Mutations in a nanobody designed against a Bdellovibrio HPt domain

The starting design is a 118-residue nanobody (VHH) modelled against a mostly helical surface of an HPt domain-containing protein from Bdellovibrio sp. NC01. No lab measurements are involved: every structure and outcome here is computed.

Target sequence: MHDPELLVTVEDLLRLRELDGGEMELMKSVSDYFFKTIFQDFERIQKLNEQEKLFEAQEEAHRLRASCLSLGLRPLGELFGAIEKNFVLWDEHGRREHLVRIEFCLNQSTKELSKVLESLLG

Starting design: QVQLQESGGGLVQAGGSLRLSCAASAAIFRSNGMGWYRQAPGKERAAAAAATAGGSTRAADSVKGRFTISRDNAKNTVYLQMNSLKPEDTAVYYCAAADADDPDKLYWGQGTQVTVSS

Here is the predicted structure of the unmutated complex.
């Protein structure tokens, strides 16, 4: 069977529960912080791009990739990883297209993460 | 089928200059942004300078004013002119090209060592 790439890798989330002795407090705390901050952080990358501060955008993307991976958001993390590695090589059009891909993936990933977290709390 | 070939590295005294070259296939050179990345001992590989397919150039703050990237369309070659070299510039320097279609993919050269003695 060929499975599509998952927006949320549940095993990564469960690692947070393991670290919390089987409790859900760490997972909830990390995810709550992510939900409160990720859209604002993405807007910061968009602003850095508009200002042509591309090396700074790459540094910020490194941080956001790590945040995504801690919650099992591997596809979204990979898109931020592409900024981290490649943004300085792209012309404005290519960078804008990539940011649109991130915006779409971010919206889908946060929606799916909410569903998975609700399932784990049930 | 994609080839990037660096040359020009070596040992140089602090304050000196080197010019690195990266020859690319015509398809890669014409269609993609290219840049120089470096990996110093104990550090992660980081971008030092880049030139987009459209001709825009940029350099990291740590090398701005000292390193200049340029492209020679006739030779399908990208250069990195490094002036006022410091011991902190000691690293393996890698040529890289962005894939036009896959945002996660870079094409890499094999690297050339630059050593700046104090």
């Amino acid at each position: 069977m060929h499975d599509p790439e998952l927006l949320v890798t549940v095993e990564d989330l469960l690692r947070l529960r393991e670290l919390d002795g089987g409790e859900m407090e760490l997972m909830k705390s990390v995810s709550d912080y992510f939900f409160k901050t990720i859209f604002q952080d993405f807007e910061r990358i968009q602003k850095l791009n508009e200002q042509e501060k591309l090396f700074e955008a790459q540094e910020e993307a490194h941080r956001l990739r790590a945040s995504c991976l801690s919650l099992g958001l591997r596809p979204l993390g990979e898109l931020f990883g592409a900024i981290e590695k490649n943004f300085v090589l792209w012309d404005e059009h290519g960078r804008r297209e990539h940011l649109v891909r991130i915006e779409f993936c971010l919206n889908q990933s946060t929606k799916e993460l909410s569903k998975v977290l609700e399932s784990l709390l049930g | 089928q994609v080839q990037l070939q660096e040359s020009g590295g070596g040992l140089v005294q602090a304050g000196g200059s080197l010019r690195l070259s990266c020859a690319a296939s015509a398809a890669i050179f014409r269609s993609n942004g290219m840049g120089w990345y470096r990996q110093a001992p104990g550090k992660e590989r980081a971008a030092a300078a880049a030139a987009t397919a459209g001709g825009s150039t940029r350099a990291a703050d740590s090398v701005k004013g000292r390193f200049t990237i340029s492209r020679d369309n006739a030779k399908n070659t990208v250069y990195l002119q490094m002036n006022s070299l410091k011991p902190e510039d000691t690293a393996v320097y890698y040529c890289a090209a962005a894939d036009a279609d896959d945002p996660d993919k870079l094409y890499w050269g094999q690297g050339t060592q630059v050593t700046v003695s104090s």

Numbering is sequential along each chain, not an antibody scheme. The binder's CDR2 lies against target Phe55, Val88, Trp90 and Asp91, while CDR3 meets target Asn86, Leu89 and Trp90. The framework adds contacts with target Phe55 and Lys85. All mutations are in the binder, and each design is made from and compared with the current lead, initially the starting design.

R58G+D99Q reads as a large loss for predicted binding. Binder Arg58 forms a salt bridge with target Glu52, rests on Leu54, Phe55 and Val88, and hydrogen-bonds to the backbone of Val88 and Trp90. Binder Asp99 has no consistent contact. The mutant cannot be placed reliably, and losing the arginine is the likely, though not isolated, cause.

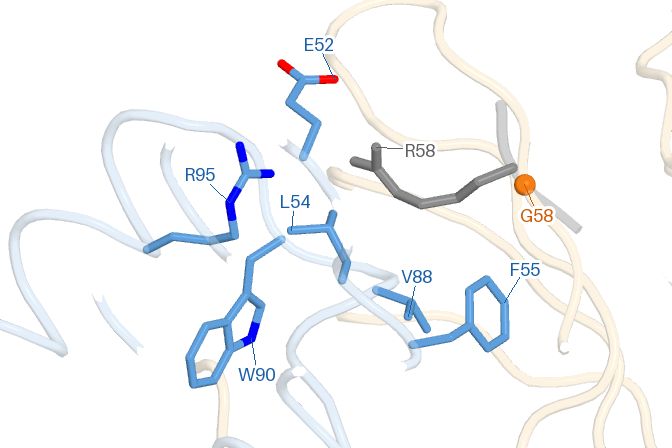
R58G near target Glu52, Phe55 and Val88, with the old side chain in gray, the new in orange and target residues in blue. Throughout, dashed lines are the polar contacts of just the one model drawn; the text goes by what most predictions agree on, which may be fewer bonds.

Carrying T52K+A53N+D99L, the binder is predicted to attach much less firmly. Binder Thr52 sits against target Trp90 and Asp91 and hydrogen-bonds to the latter, while the other two positions contribute little. No dependable binding geometry emerges, but lysine may be too long to replace the threonine.

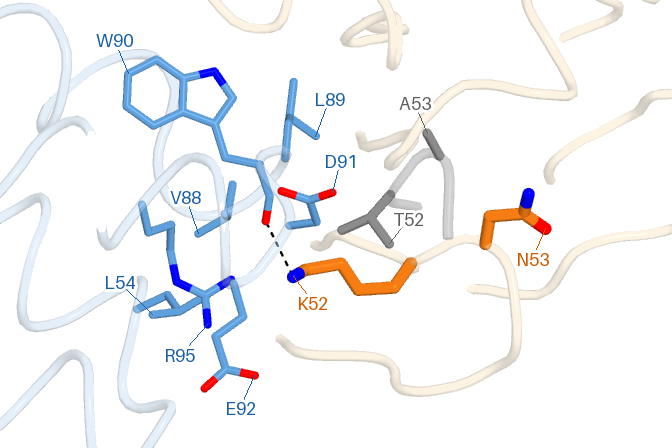
T52K and A53N near target Trp90 and Asp91.

In the presence of D104F, modelled binding appears enhanced. Binder Asp104 holds a negative charge close to target Glu78, whereas phenylalanine lies against Glu78, Leu79 and Ala82. The mutation probably both relieves repulsion and covers a nonpolar patch. This design becomes the current lead.

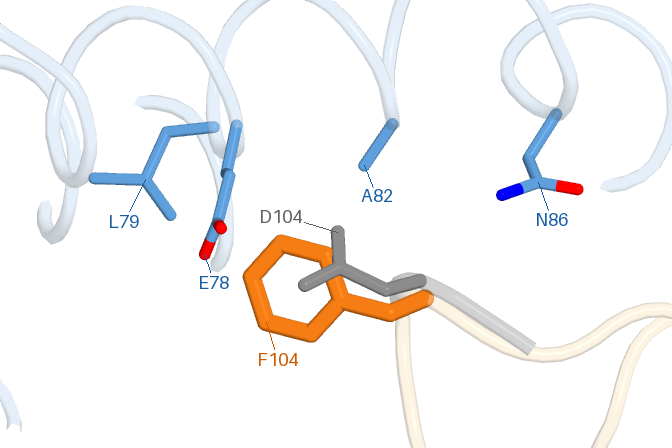
D104F beside target Glu78, Leu79 and Ala82.

As a result of G54H+F104W, predicted affinity is lost. Binder His54 hydrogen-bonds to target Asp91, where glycine has no consistent contact. Trp104 keeps target Leu79 and Ala82 and reaches His98 and Asn86, but leaves Glu78. The added hydrogen bonds do not explain a loss; one of the larger rings may fit awkwardly.

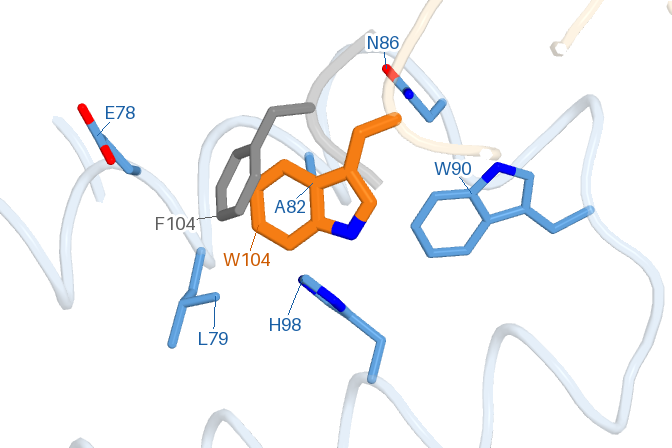
F104W among target Leu79, Ala82, Asn86 and His98.

T52N+F104N amounts to a large loss for computed binding. Binder Asn52 gives up threonine's contact with target Trp90, and Asn104 only grazes Ala82 and Asn86. Binder Arg58 also loses its bond to the target's Trp90 backbone. Both polar replacements shed packing, so either could be responsible.

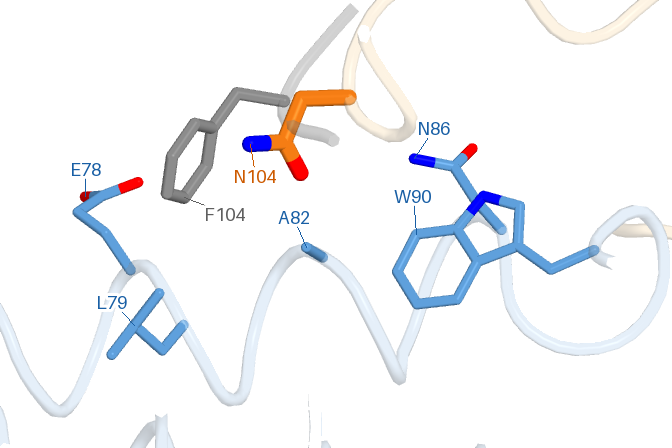
F104N near target Glu78, Leu79, Ala82 and Asn86.

With A53K+R58M+A59F, the binder is expected to hold far less firmly. The two binder alanines make little or no contact, and the mutant has no trustworthy placement. Methionine is long enough to pack, but cannot reproduce Arg58's salt bridge and hydrogen bonds, which may be what matters.

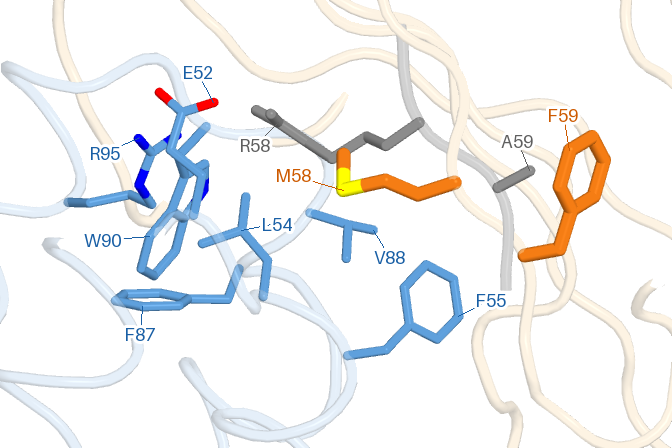
R58M and A59F near target Glu52, Leu54, Phe55 and Val88.

In the presence of A97I, predicted binding appears diminished. Binder Ala97 brushes target Leu89, yet the larger isoleucine finds no consistent contact, and binder Arg58 loses its bond to the target's Trp90 backbone. This suggests an indirect effect on how the binder sits.

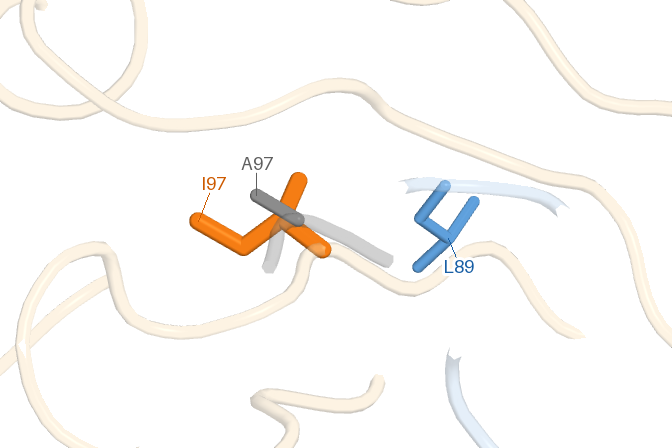
A97I near target Leu89.

Through G54S+L106T, modelled affinity is gained. Binder Ser54 hydrogen-bonds to target Asp91 through both backbone and side chain, where the lead's glycine has no lasting contact. Thr106 trades leucine's packing against target Lys85 and Asn86 for a hydrogen bond to Asn86. Small hydroxyl side chains seem to suit these polar partners, and both are carried into the current lead.

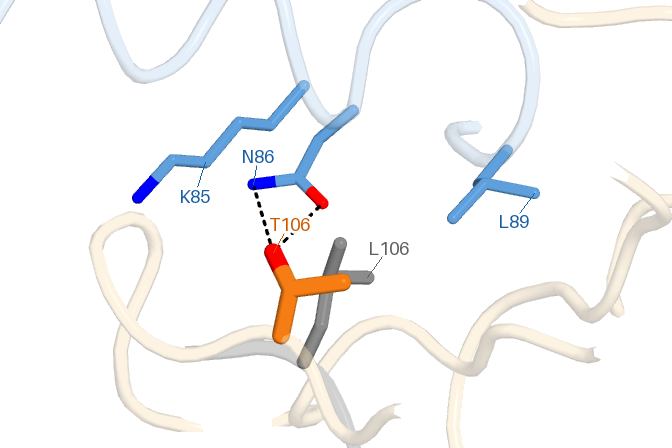
L106T beside target Lys85 and Asn86.

A100S is a non-event for predicted binding. Neither alanine nor serine at this CDR3 position touches the target consistently, so the added hydroxyl has no evident partner there. The current lead keeps Ala100.

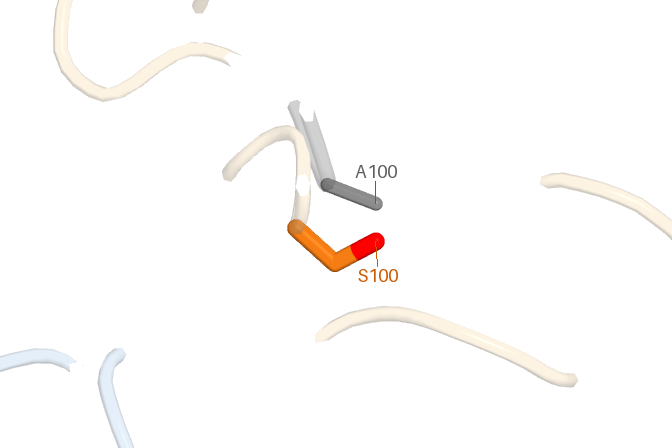
A100S, with no target residue close enough to be drawn.

Carrying G33R+A97S+F104L, the binder is modelled to attach much less firmly. Binder Arg33 gains a salt bridge with target Asp91, but binder Thr52 and Ser54 each lose a hydrogen bond to that residue, perhaps through competition. Leu104 only skims the patch that phenylalanine covers, and Ser97, like alanine, just brushes target Leu89.

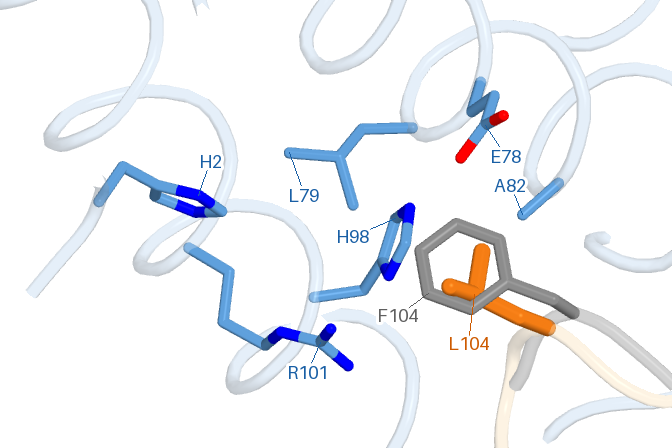
F104L near target Glu78, Leu79 and Ala82.

With D99S+F104Y present, computed binding appears enhanced. Binder Tyr104 keeps a ring against target Glu78 and Ala82, though it leaves Leu79. Ser99 lightly touches target Trp90, and binder Ala100 now rests on Trp90 and Gly94. Removing the aspartate may let CDR3 settle closer, but the two effects cannot be separated. This design becomes the current lead.

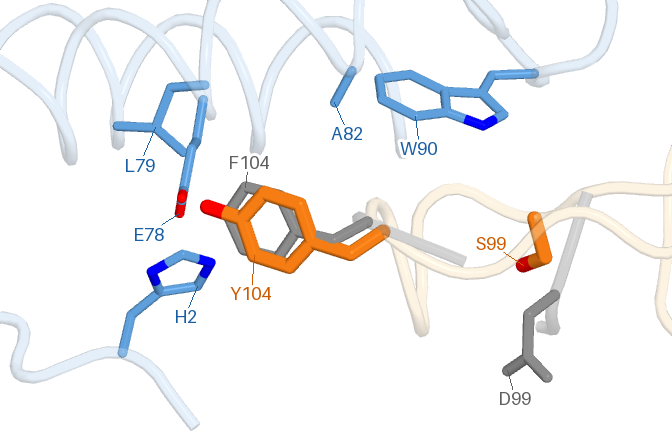
F104Y and D99S near target Glu78, Ala82 and Trp90.

As a result of M34Y+T52K+A59L, much predicted affinity is lost. Binder Lys52 abandons threonine's contacts with target Trp90 and Asp91 and lies near the like-charged Arg95. The binder shifts, and its Ser54 loses both bonds to target Asp91. Positions 34 and 59 remain marginal contacts, making lysine the likeliest cause.

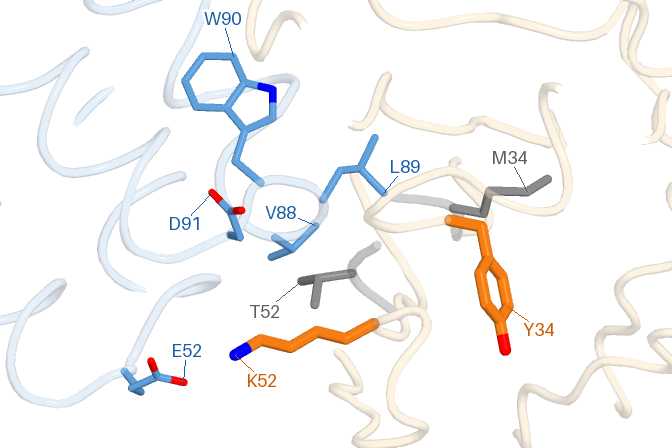
T52K and M34Y near target Leu89, Trp90 and Asp91.

A100L+Y104W comes out as a large loss for modelled binding. Binder Leu100 keeps alanine's contacts and adds target Glu97, while Trp104 exchanges target Ala82 for Leu79. The contacts offer no clear explanation, although this is another loss involving tryptophan at 104.

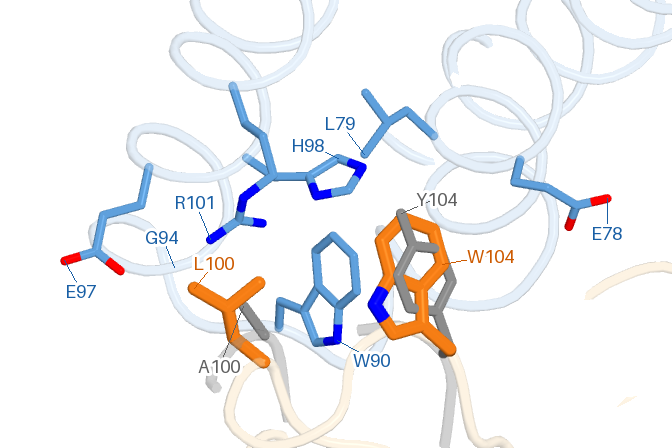
Y104W and A100L near target Glu78, Leu79, Trp90 and Glu97.

Bearing G35L+P103L, the binder is expected to attach far less firmly. Binder Leu35 presses on target Leu89, which glycine only grazes, but binder Tyr37 loses both Leu89 and its bond to the target's Lys85 backbone, bonding to Glu84's backbone instead. Leu103 keeps proline's contacts with target Asn86 and Trp90 but drops His98. Crowding near Leu89 or a looser CDR3 could each contribute.

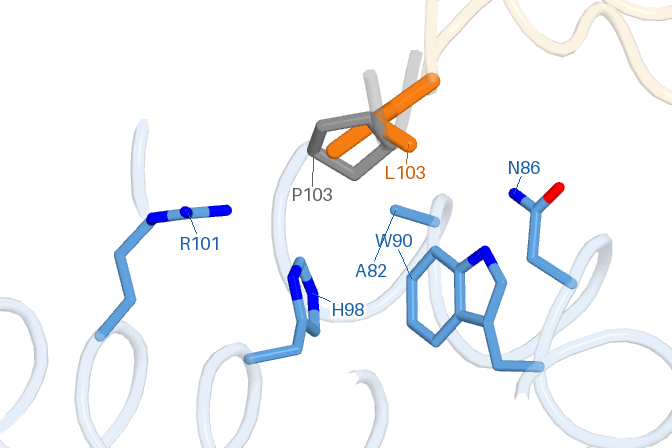
P103L among target Asn86, Trp90 and His98.

In the presence of A53V+S99T+D101E, predicted binding appears enhanced. Binder position 53 still brushes target Asp91, 99 still brushes Trp90, and 101 remains near the like-charged Glu97. Binder Tyr104 even loses target Ala82, so the contacts do not account for the gain. The current lead takes all three mutations.

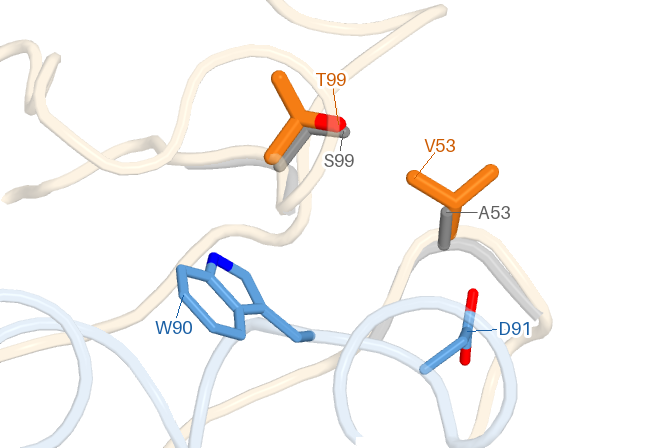
A53V and S99T near target Trp90 and Asp91.

Through V53L+A100R, computed affinity falls sharply. Binder Leu53 loses valine's light touch on target Asp91, while Arg100 adds target His93 to alanine's contacts. Binder Arg58 loses its Glu52 salt bridge and Trp90 backbone bond, and binder Pro103 its bond to target Asn86. Extra bulk may be nudging the binder out of position.

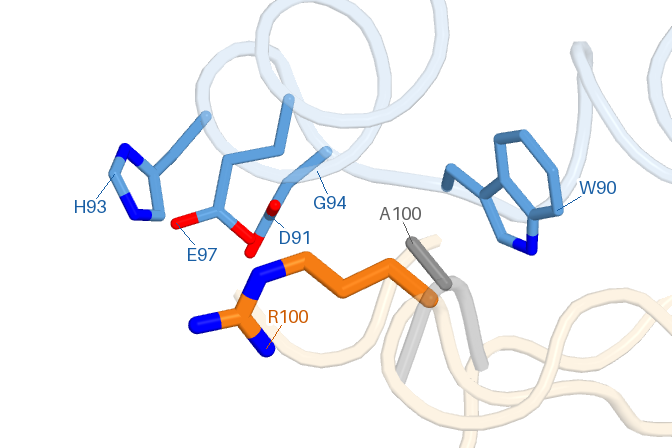
A100R beside target Trp90, His93 and Gly94.

T99K+T106Y registers as a loss for predicted binding. Binder Lys99 touches target Trp90 as lightly as threonine does. Tyr106 stays against target Lys85 but lacks the hydrogen bond to Asn86. Binder Pro103 also loses Asn86 and binder Trp108 loses Lys85, suggesting that the ring disturbs its neighbours.

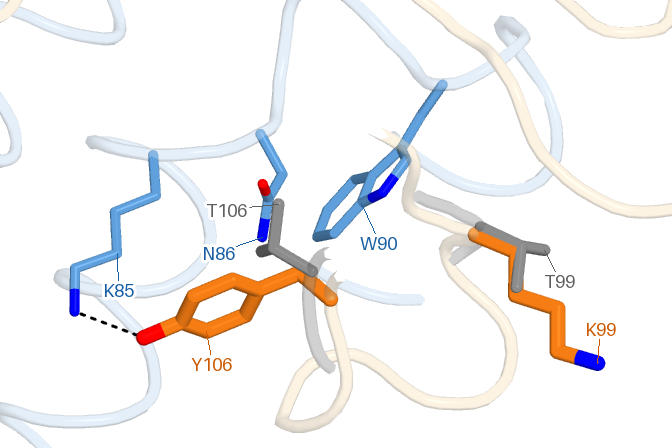
T106Y and T99K near target Lys85, Asn86 and Trp90.

Carrying T52W, the binder is predicted to attach much less firmly. Binder Trp52 leaves target Trp90 and Asp91 for Leu54 and Val88, bonding to the Val88 backbone. Binder Arg58 stops packing against Val88, and binder Ser54 loses both bonds to Asp91. The large ring apparently intrudes on the arginine's space and pulls CDR2 away from Asp91.

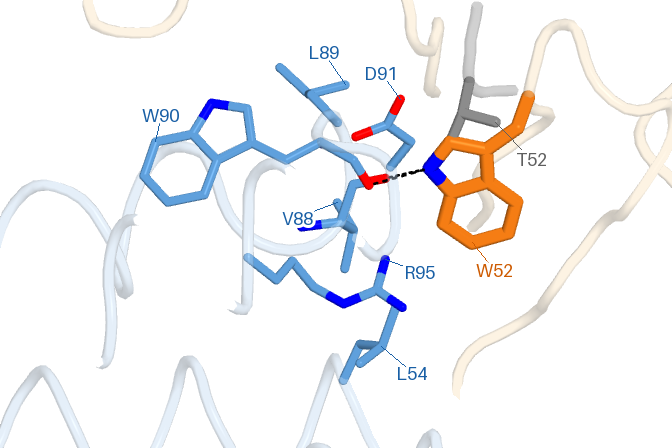
T52W among target Leu54, Val88, Trp90 and Asp91.

The best design overall is the lead produced by A53V+S99T+D101E. Relative to the start it carries A53V+G54S+D99T+D101E+D104Y+L106T, and it is predicted to bind far better, with a confidently modelled interface.

Best design: QVQLQESGGGLVQAGGSLRLSCAASAAIFRSNGMGWYRQAPGKERAAAAAATVSGSTRAADSVKGRFTISRDNAKNTVYLQMNSLKPEDTAVYYCAAATAEDPYKTYWGQGTQVTVSS

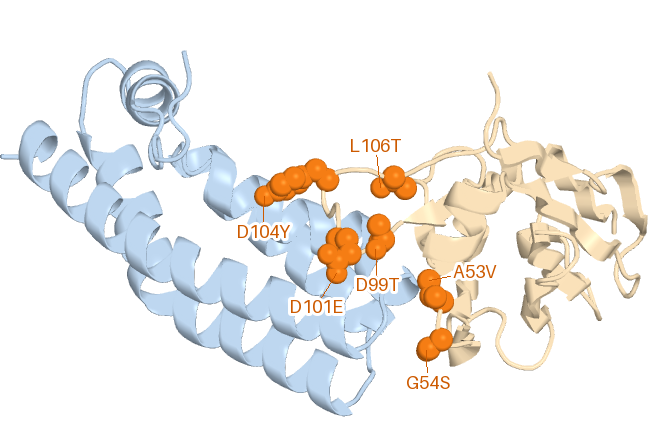
The whole final complex, with the target in pale blue, the binder in pale orange and side chains that differ from the start as orange spheres.

Against this target, the predictions favor a CDR2 with Arg58 spanning target Glu52, Phe55 and Val88, and with the small hydroxyl residues Thr52 and Ser54 bonded to target Asp91. In CDR3 they favor phenylalanine or tyrosine at 104 over the target's Glu78 and its nonpolar neighbours, Pro103 and Thr106 bonded to target Asn86, and a small residue at 100 beside target Trp90 and Gly94. Binder Tyr37, bonded to the target's Lys85 backbone, supports these from the framework.

The predictions disfavor aspartate at binder position 104, tryptophan at 52 and isoleucine at 97. With less certainty, because these changes come in combinations, they also disfavor replacing Arg58, lysine or asparagine at 52, tryptophan, leucine or asparagine at 104, and bulk at 33, 35, 100 or 106. New contacts tend not to pay when they cost the existing hydrogen bonds to target Asp91, Asn86 or the Trp90 backbone.